# Designing a minibinder against a Streptomyces ATPase domain protein

The target is a histidine kinase-like ATPase domain-containing protein from Streptomyces, and the sequence used may cover just one domain. The binding site lies mainly on β-strands, with adjoining loops at its edges.

Target sequence: MTNLLEAASPDARSMAQSGPGQLLIELDLSAKSIHHAKTIAMENVRLWGLDELAPDIGLSVAELLTNVMRHAAPAVEDGGLKAGHCLVQRVAGGVVVVVHDDDPGLPQERDADPDSVDGRGLILVRALAANVIVVPSPTGKDIVAVFMSPGPAAP

Starting binder, 90 residues: MSRKEKLKKALKEIIEFLKELIKNGSDDPEKVIEKIREIAEKNGLDDIFEEFEKEAFYVSVSPSGGMSEEVRRLLIFMIALLALAIVADD

Predicted complex (target, then binder):
Amino acid sequence: MTNLLEAASPDARSMAQSGPGQLLIELDLSAKSIHHAKTIAMENVRLWGLDELAPDIGLSVAELLTNVMRHAAPAVEDGGLKAGHCLVQRVAGGVVVVVHDDDPGLPQERDADPDSVDGRGLILVRALAANVIVVPSPTGKDIVAVFMSPGPAAP
Amino acid sequence: MSRKEKLKKALKEIIEFLKELIKNGSDDPEKVIEKIREIAEKNGLDDIFEEFEKEAFYVSVSPSGGMSEEVRRLLIFMIALLALAIVADD
């Protein structure tokens, strides 16, 4: 795997690891690093030949990471920046995006209150993605968004 | 049972298996893959399991909680494939 462009800023680090149709982005969450993650995700989706999905995926990545940045307590890290984790993976029929959120708050009801802070972020992603699944994990939850390419028909 | 109903049933079963692993702390990737295969076969979704096997990647990560990152990614990837297949079946 190759390192993506390292952030020019010494205090905001991002690292991406790519394989066949897979991009893993790890970053110190800030408005700037989230913008870079969005750009990297869009560029990779285009490299996979899925240009039509790139804007929706990029915007969804940005919204999901912003939601993690805002709602998880920033806790104790050195610069006060929370770590973010985003997987973007090409599959047959589309693209999968997974963002980890350390907030273990269960989705009591999917975006039942659109005025809540969590509801706004997921409302946009649900409008852009073909499906959004919130999955529990030992350290919080994972938001799984899937995007359907208009590509090959199933046999 | 329609294919969409089979997909939704398999998705529910995968999520319930994940919840059990979170509680019990099991992290044997080979047993997890076998369970995923069993759920797919039970629901007539051998094609989904074939895609899972082709595309599943292990990424080097630190273990957290009682479930390794490898196991977490396997389950999330299968959930994602099922979620995509459900909407594609429309």

Every structure and binding effect described here is a computational prediction, not a measurement.

Initially, the binder's helix 4 lies across a largely hydrophobic target surface that includes V91, V96, I133, V135, V146 and M148. Binder R72 forms a salt bridge with target D142, and helix 1 rests against target residues V135 to P138. Each variant is built on, and compared with, the best design so far, called the reference.

## I79F/A83R

The variant I79F/A83R is predicted to bind much more weakly. In the reference, binder I79 rests on target I133 and V135, while binder A83 fits against target N131, I133 and V146 and hydrogen-bonds to N131 through the backbone. The variant has no reliable modelled position. A ring and a long, charged side chain may crowd this closely fitted face of helix 4.

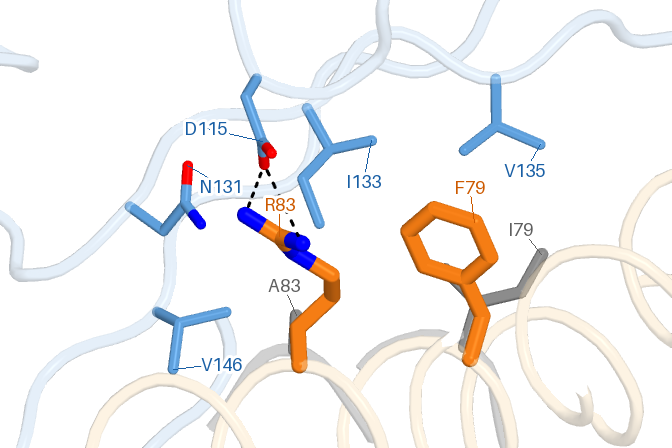
I79F and A83R near target N131, I133, V135 and V146, with old side chains gray, new ones orange and target residues blue. These views use one predicted model apiece and draw its polar contacts as dashes; some don't hold up in repeat predictions, and the text doesn't count them.

## K19F/V87I

Predicted binding is also far weaker with K19F/V87I. Binder K19 normally touches target P136, and binder V87 meets target A130, N131 and M148. Isoleucine may be too large here, or helix 1 may suit a flexible lysine better than a ring. Without a dependable model of the complex, both remain guesses.

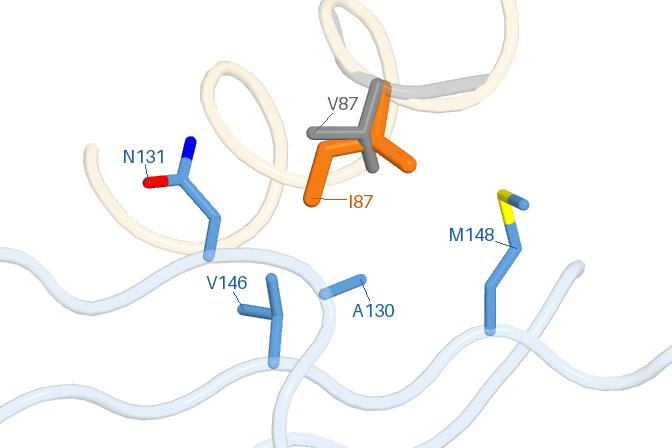
V87I, overlaid on the earlier design's pose, beside target A130, N131, V146 and M148.

## V59F/F77L

With V59F/F77L, the binder is predicted to bind more tightly, and this variant becomes the reference. In helix 3, V59 only grazes target Q22, whereas F59 spreads over target L87, Q89, V91 and V96. Binder position 77 largely withdraws from target V91. Elsewhere, binder E51 gains contact with target A92, binder L84 reaches target G94, and binder Y58 forms a backbone hydrogen bond to target Q22. The smaller leucine may let helix 3 settle onto the strands, though neither substitution is tested alone.

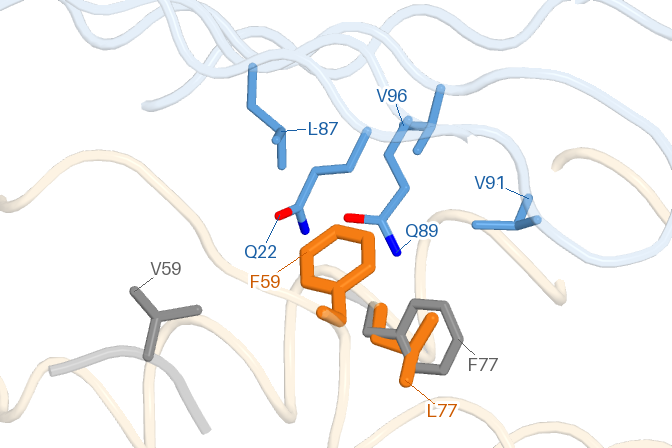
V59F and F77L near target Q22, L87, Q89, V91 and V96, with the old binder overlaid on the new pose.

## E55T/F59M

E55T/F59M leaves predicted binding about the same, so the reference stays. Binder E55 lies against target V91 and hydrogen-bonds to the backbone of A92, while T55 merely brushes that region. Binder M59 has only faint contact with target Q22 and Q89, and the Y58 backbone bond disappears. The contacts do not explain why these losses cost so little.

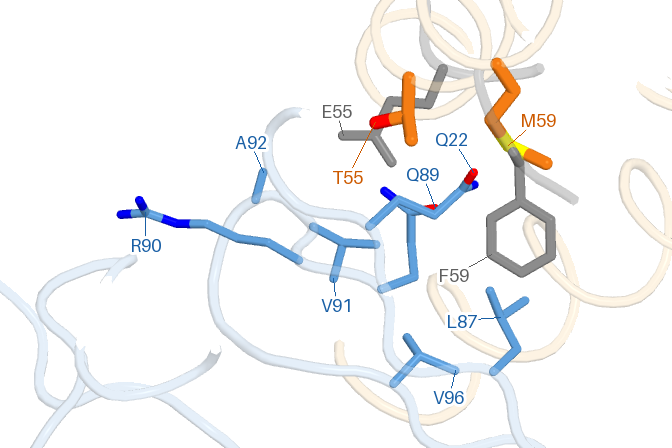
E55T and F59M among target Q22, L87, Q89, V91, A92 and V96.

## I79V/A80L

For I79V/A80L, predicted binding is much weaker, and the complex cannot be modelled with confidence. Valine shortens the binder side chain covering target I133 and V135. Leucine adds bulk where binder A80 already touches target V96, and could prop helix 4 away from the strands.

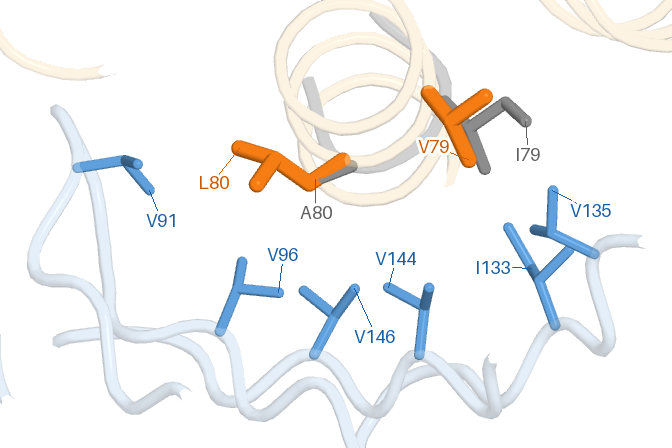
I79V and A80L facing target V91, V96, I133, V135, V144 and V146.

## S62E/L77R

The S62E/L77R variant is predicted to bind more weakly. Binder S62, in a loop, touches target H85, but E62 finds no lasting partner. Binder R77 only skims target Q89. Binder F59 also loses target V96, and the Y58 backbone bond breaks. Adding charges without partners beside a hydrophobic surface plausibly unsettles helix 3.

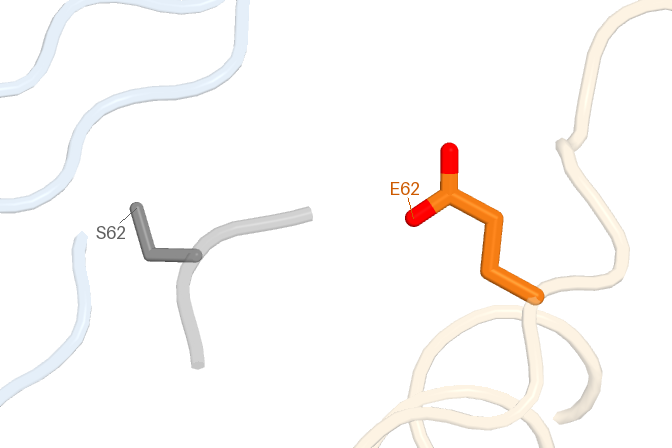
S62E, with the old binder overlaid on the new pose and no target residue near enough to draw.

## L77F/A80I/A88K

Predicted binding becomes far weaker with L77F/A80I/A88K. Binder F77, like the leucine, hardly meets target V91. Binder I80 reaches target V91 and V144 as well as V96, and binder K88 settles against target M148. However, binder L18, E51 and F59 lose target V135, A92 and V96, respectively. Extra bulk on helix 4 may gain local contact while displacing the neighbouring helices.

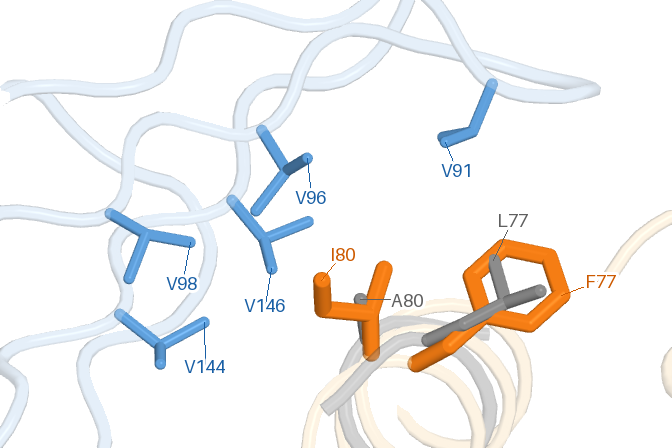
L77F and A80I near target V91, V96, V98, V144 and V146.

## A80E/A83N/A88N

A80E/A83N/A88N is predicted to bind much more weakly, with no trustworthy placement on the target. Binder A80 and A83 face hydrophobic target residues, including V96, I133 and V146, whereas binder A88 scarcely reaches target M148. Larger polar groups at 80 and 83 would probably need both more room and new hydrogen-bond partners to replace water.

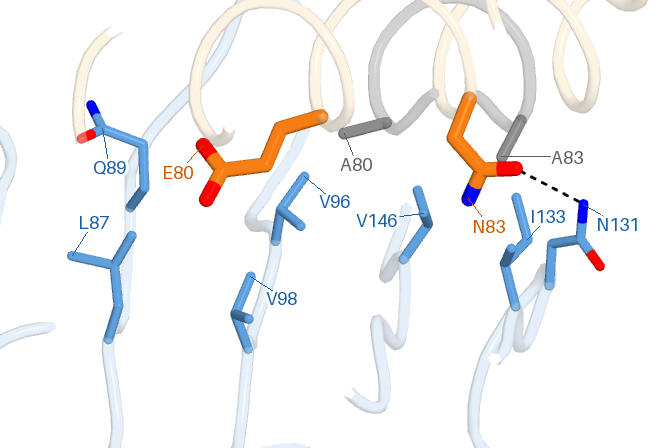
A80E and A83N beside target Q89, V96, V98, N131, I133 and V146.

## I22V/I79N

Substituting I22V/I79N gives weaker predicted binding. Binder V22 preserves the isoleucine's contacts with target P136, S137 and P138, while binder N79 keeps target I133 but loses V135. New contacts from binder L11 to target I133 and binder E55 to target A92 do not compensate. Reduced hydrophobic cover at position 79 is the likelier cause.

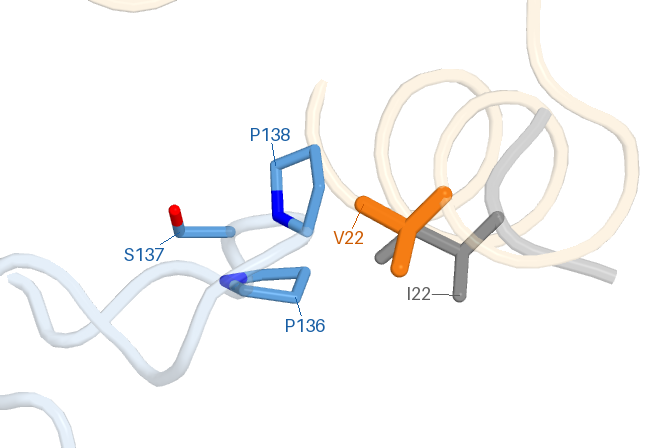
I22V against target P136, S137 and P138.

## I48V/F59A/S62T

With I48V/F59A/S62T, predicted binding is essentially unchanged, and the reference is retained. Binder position 48 has no persistent target contact in either form. Alanine gives up all the contacts of binder F59, and the Y58 backbone bond is lost, but binder T62 now touches and hydrogen-bonds to target Q22. That gain may offset the losses. As with F59M, the ring appears dispensable in this background.

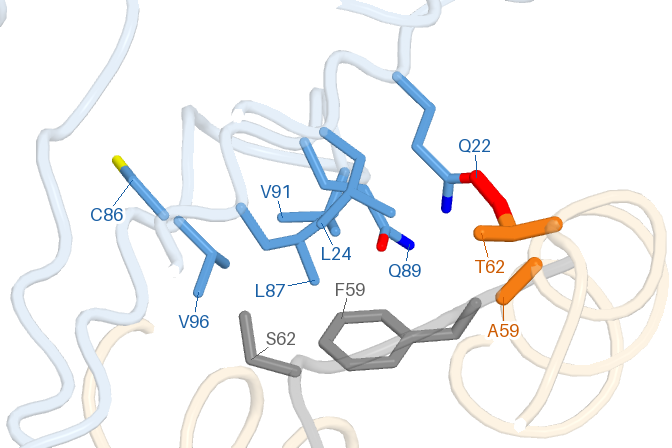
F59A and S62T near target Q22, L24, L87, Q89, V91 and V96.

## Y58S/S62F/V87A

Predicted binding is stronger for Y58S/S62F/V87A, which becomes the new reference. Binder F62 trades the serine's contact with target H85 for a broad patch formed by target Q17, S18, Q22, L23 and L87. Binder S58 loses the tyrosine's packing on target Q22 and its bond to the target P20 backbone, but keeps the backbone bond to Q22. Binder A87 still meets target A130 and M148, though not N131. Burial of the new ring is a plausible source of the gain, although the smaller side chains may contribute.

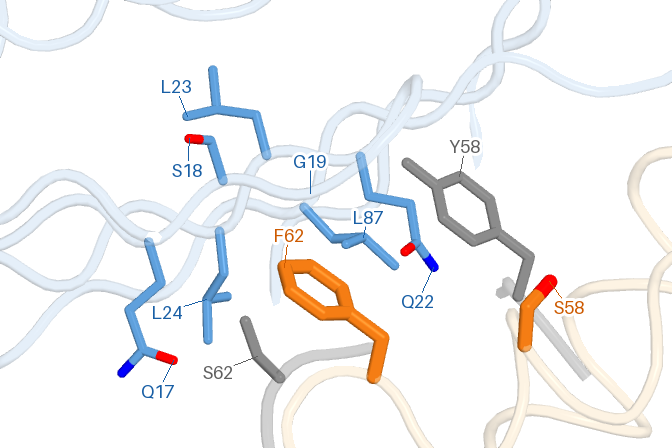
Y58S and S62F near target Q17, S18, Q22, L23 and L87, with the old binder overlaid on the new pose.

## E55L/L84W

The binder carrying E55L/L84W is predicted to bind far more weakly. Binder L55 keeps target V91 but cannot make the glutamate's hydrogen bond to the A92 backbone. Binder W84 bonds to the backbone of target G93 and retains V146, yet loses G94 and M148. Binder E51 and F59 shed contacts too. Since E55T is tolerated earlier, a poorly fitting tryptophan may be the larger problem.

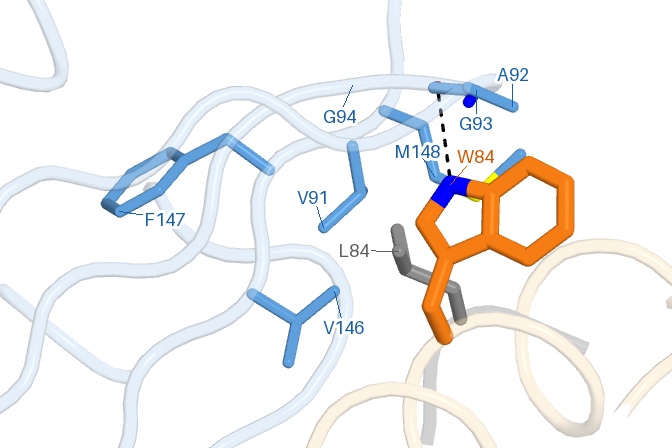
L84W beside target V91, A92, G93, G94, V146 and M148.

## E51L/E55M/L81V

E51L/E55M/L81V weakens predicted binding. Binder L51 scarcely reaches target A92, and binder M55 keeps target V91 without the bond to A92. The shorter V81 loses target V91, as does binder F59, while binder F62 slips off target Q17 and S18. Together, the substitutions seem to loosen the hold around the target's V91 and A92.

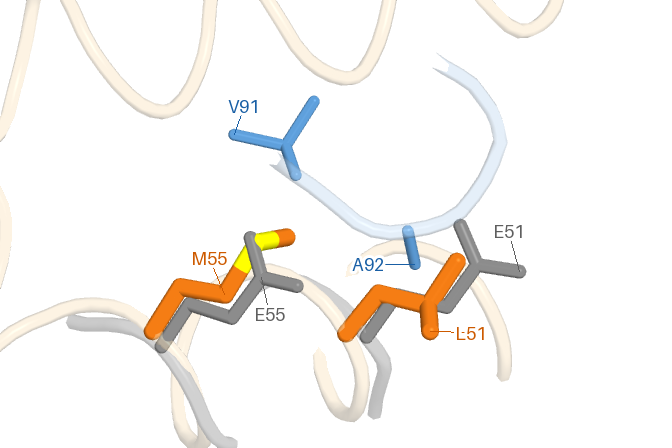
E51L and E55M next to target V91 and A92.

## F59L/F62M/R73Q

The variant F59L/F62M/R73Q is predicted to bind more weakly. In the reference, binder F59, F62 and R73 all touch target L87, and none of their replacements holds a stable target contact. The bond from binder S58 to target Q22 and the contact of binder P63 with target L24 also vanish. Given the earlier tolerance at position 59, losing F62 or R73 may matter more.

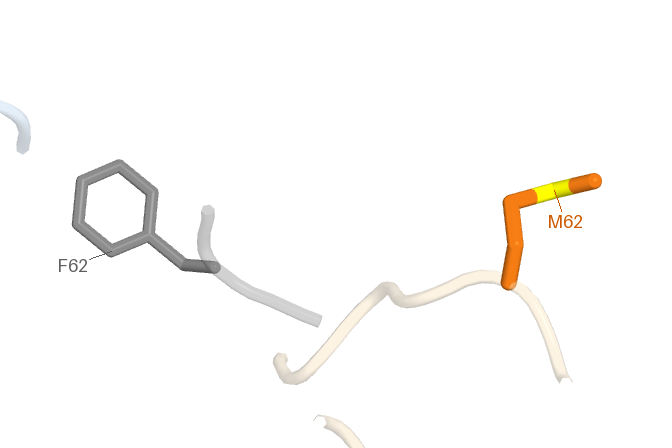
F62M, with the old binder overlaid on the new pose and no target residue close enough to show.

## E55P/L81Y/A83Y

With E55P/L81Y/A83Y, predicted binding is far weaker, and no credible pose emerges. Proline removes the side-chain bond to target A92 and can distort helix 3. The tyrosines add bulk where binder L81 meets target V91 and binder A83 meets target N131, I133 and V146. Any of these could disrupt the fit.

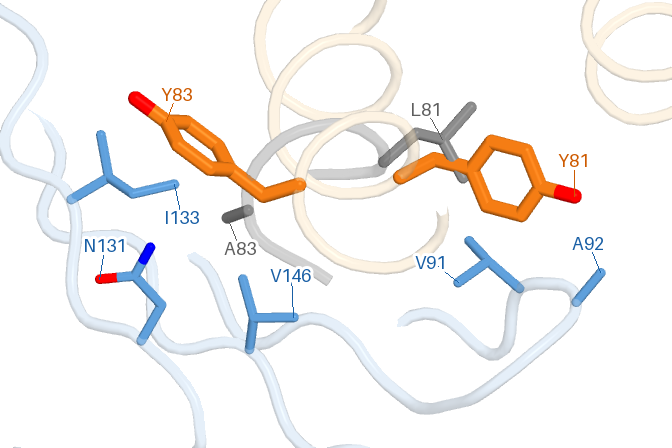
L81Y and A83Y near target V91, A92, N131, I133 and V146.

## The best design

The best design carries V59F/F77L and Y58S/S62F/V87A. It is predicted to bind much more tightly than the starting binder, with a confidently modelled interface.

Final sequence: MSRKEKLKKALKEIIEFLKELIKNGSDDPEKVIEKIREIAEKNGLDDIFEEFEKEAFSFSVFPSGGMSEEVRRLLILMIALLALAIAADD

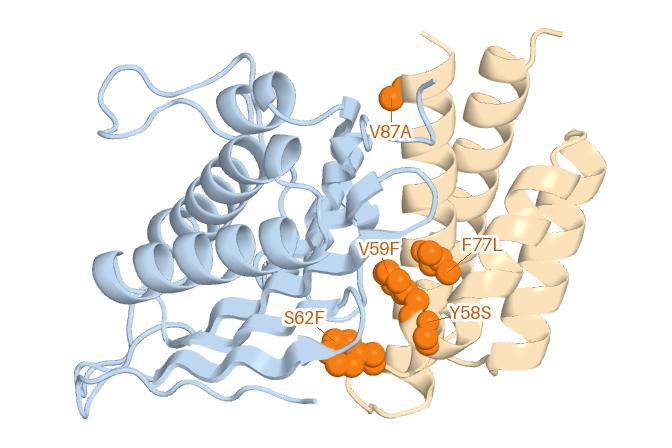
The final complex, with the target pale blue, the binder pale orange and side chains changed from the start as orange spheres.

## What this target wants from a binder

Because the substitutions come in groups, preferences at individual positions are inferences. The predictions favor a close, hydrophobic fit along binder helix 4: small alanines at 80 and 83, isoleucine at 79, and leucines at 81 and 84. Leucine at 77 and alanine at 87 each accompany an improvement. Binder I76, the R72 salt bridge to target D142, and helix 1 against target V135 to P138 are present in both the starting and final designs, though I76 and R72 are never varied.

Beside this core, the predictions favor an aromatic side chain at binder position 62, covering target Q22, L23 and L87, with a backbone bond from binder 58 to Q22. Binder F59 and E55 add packing and a hydrogen bond around target V91 and A92, although both can be replaced in some backgrounds.

The predictions argue most consistently against larger side chains at binder positions 80 and 83, whether polar or hydrophobic. They also disfavor, less firmly, tryptophan at 84 and unpaired charges at 62 or 77.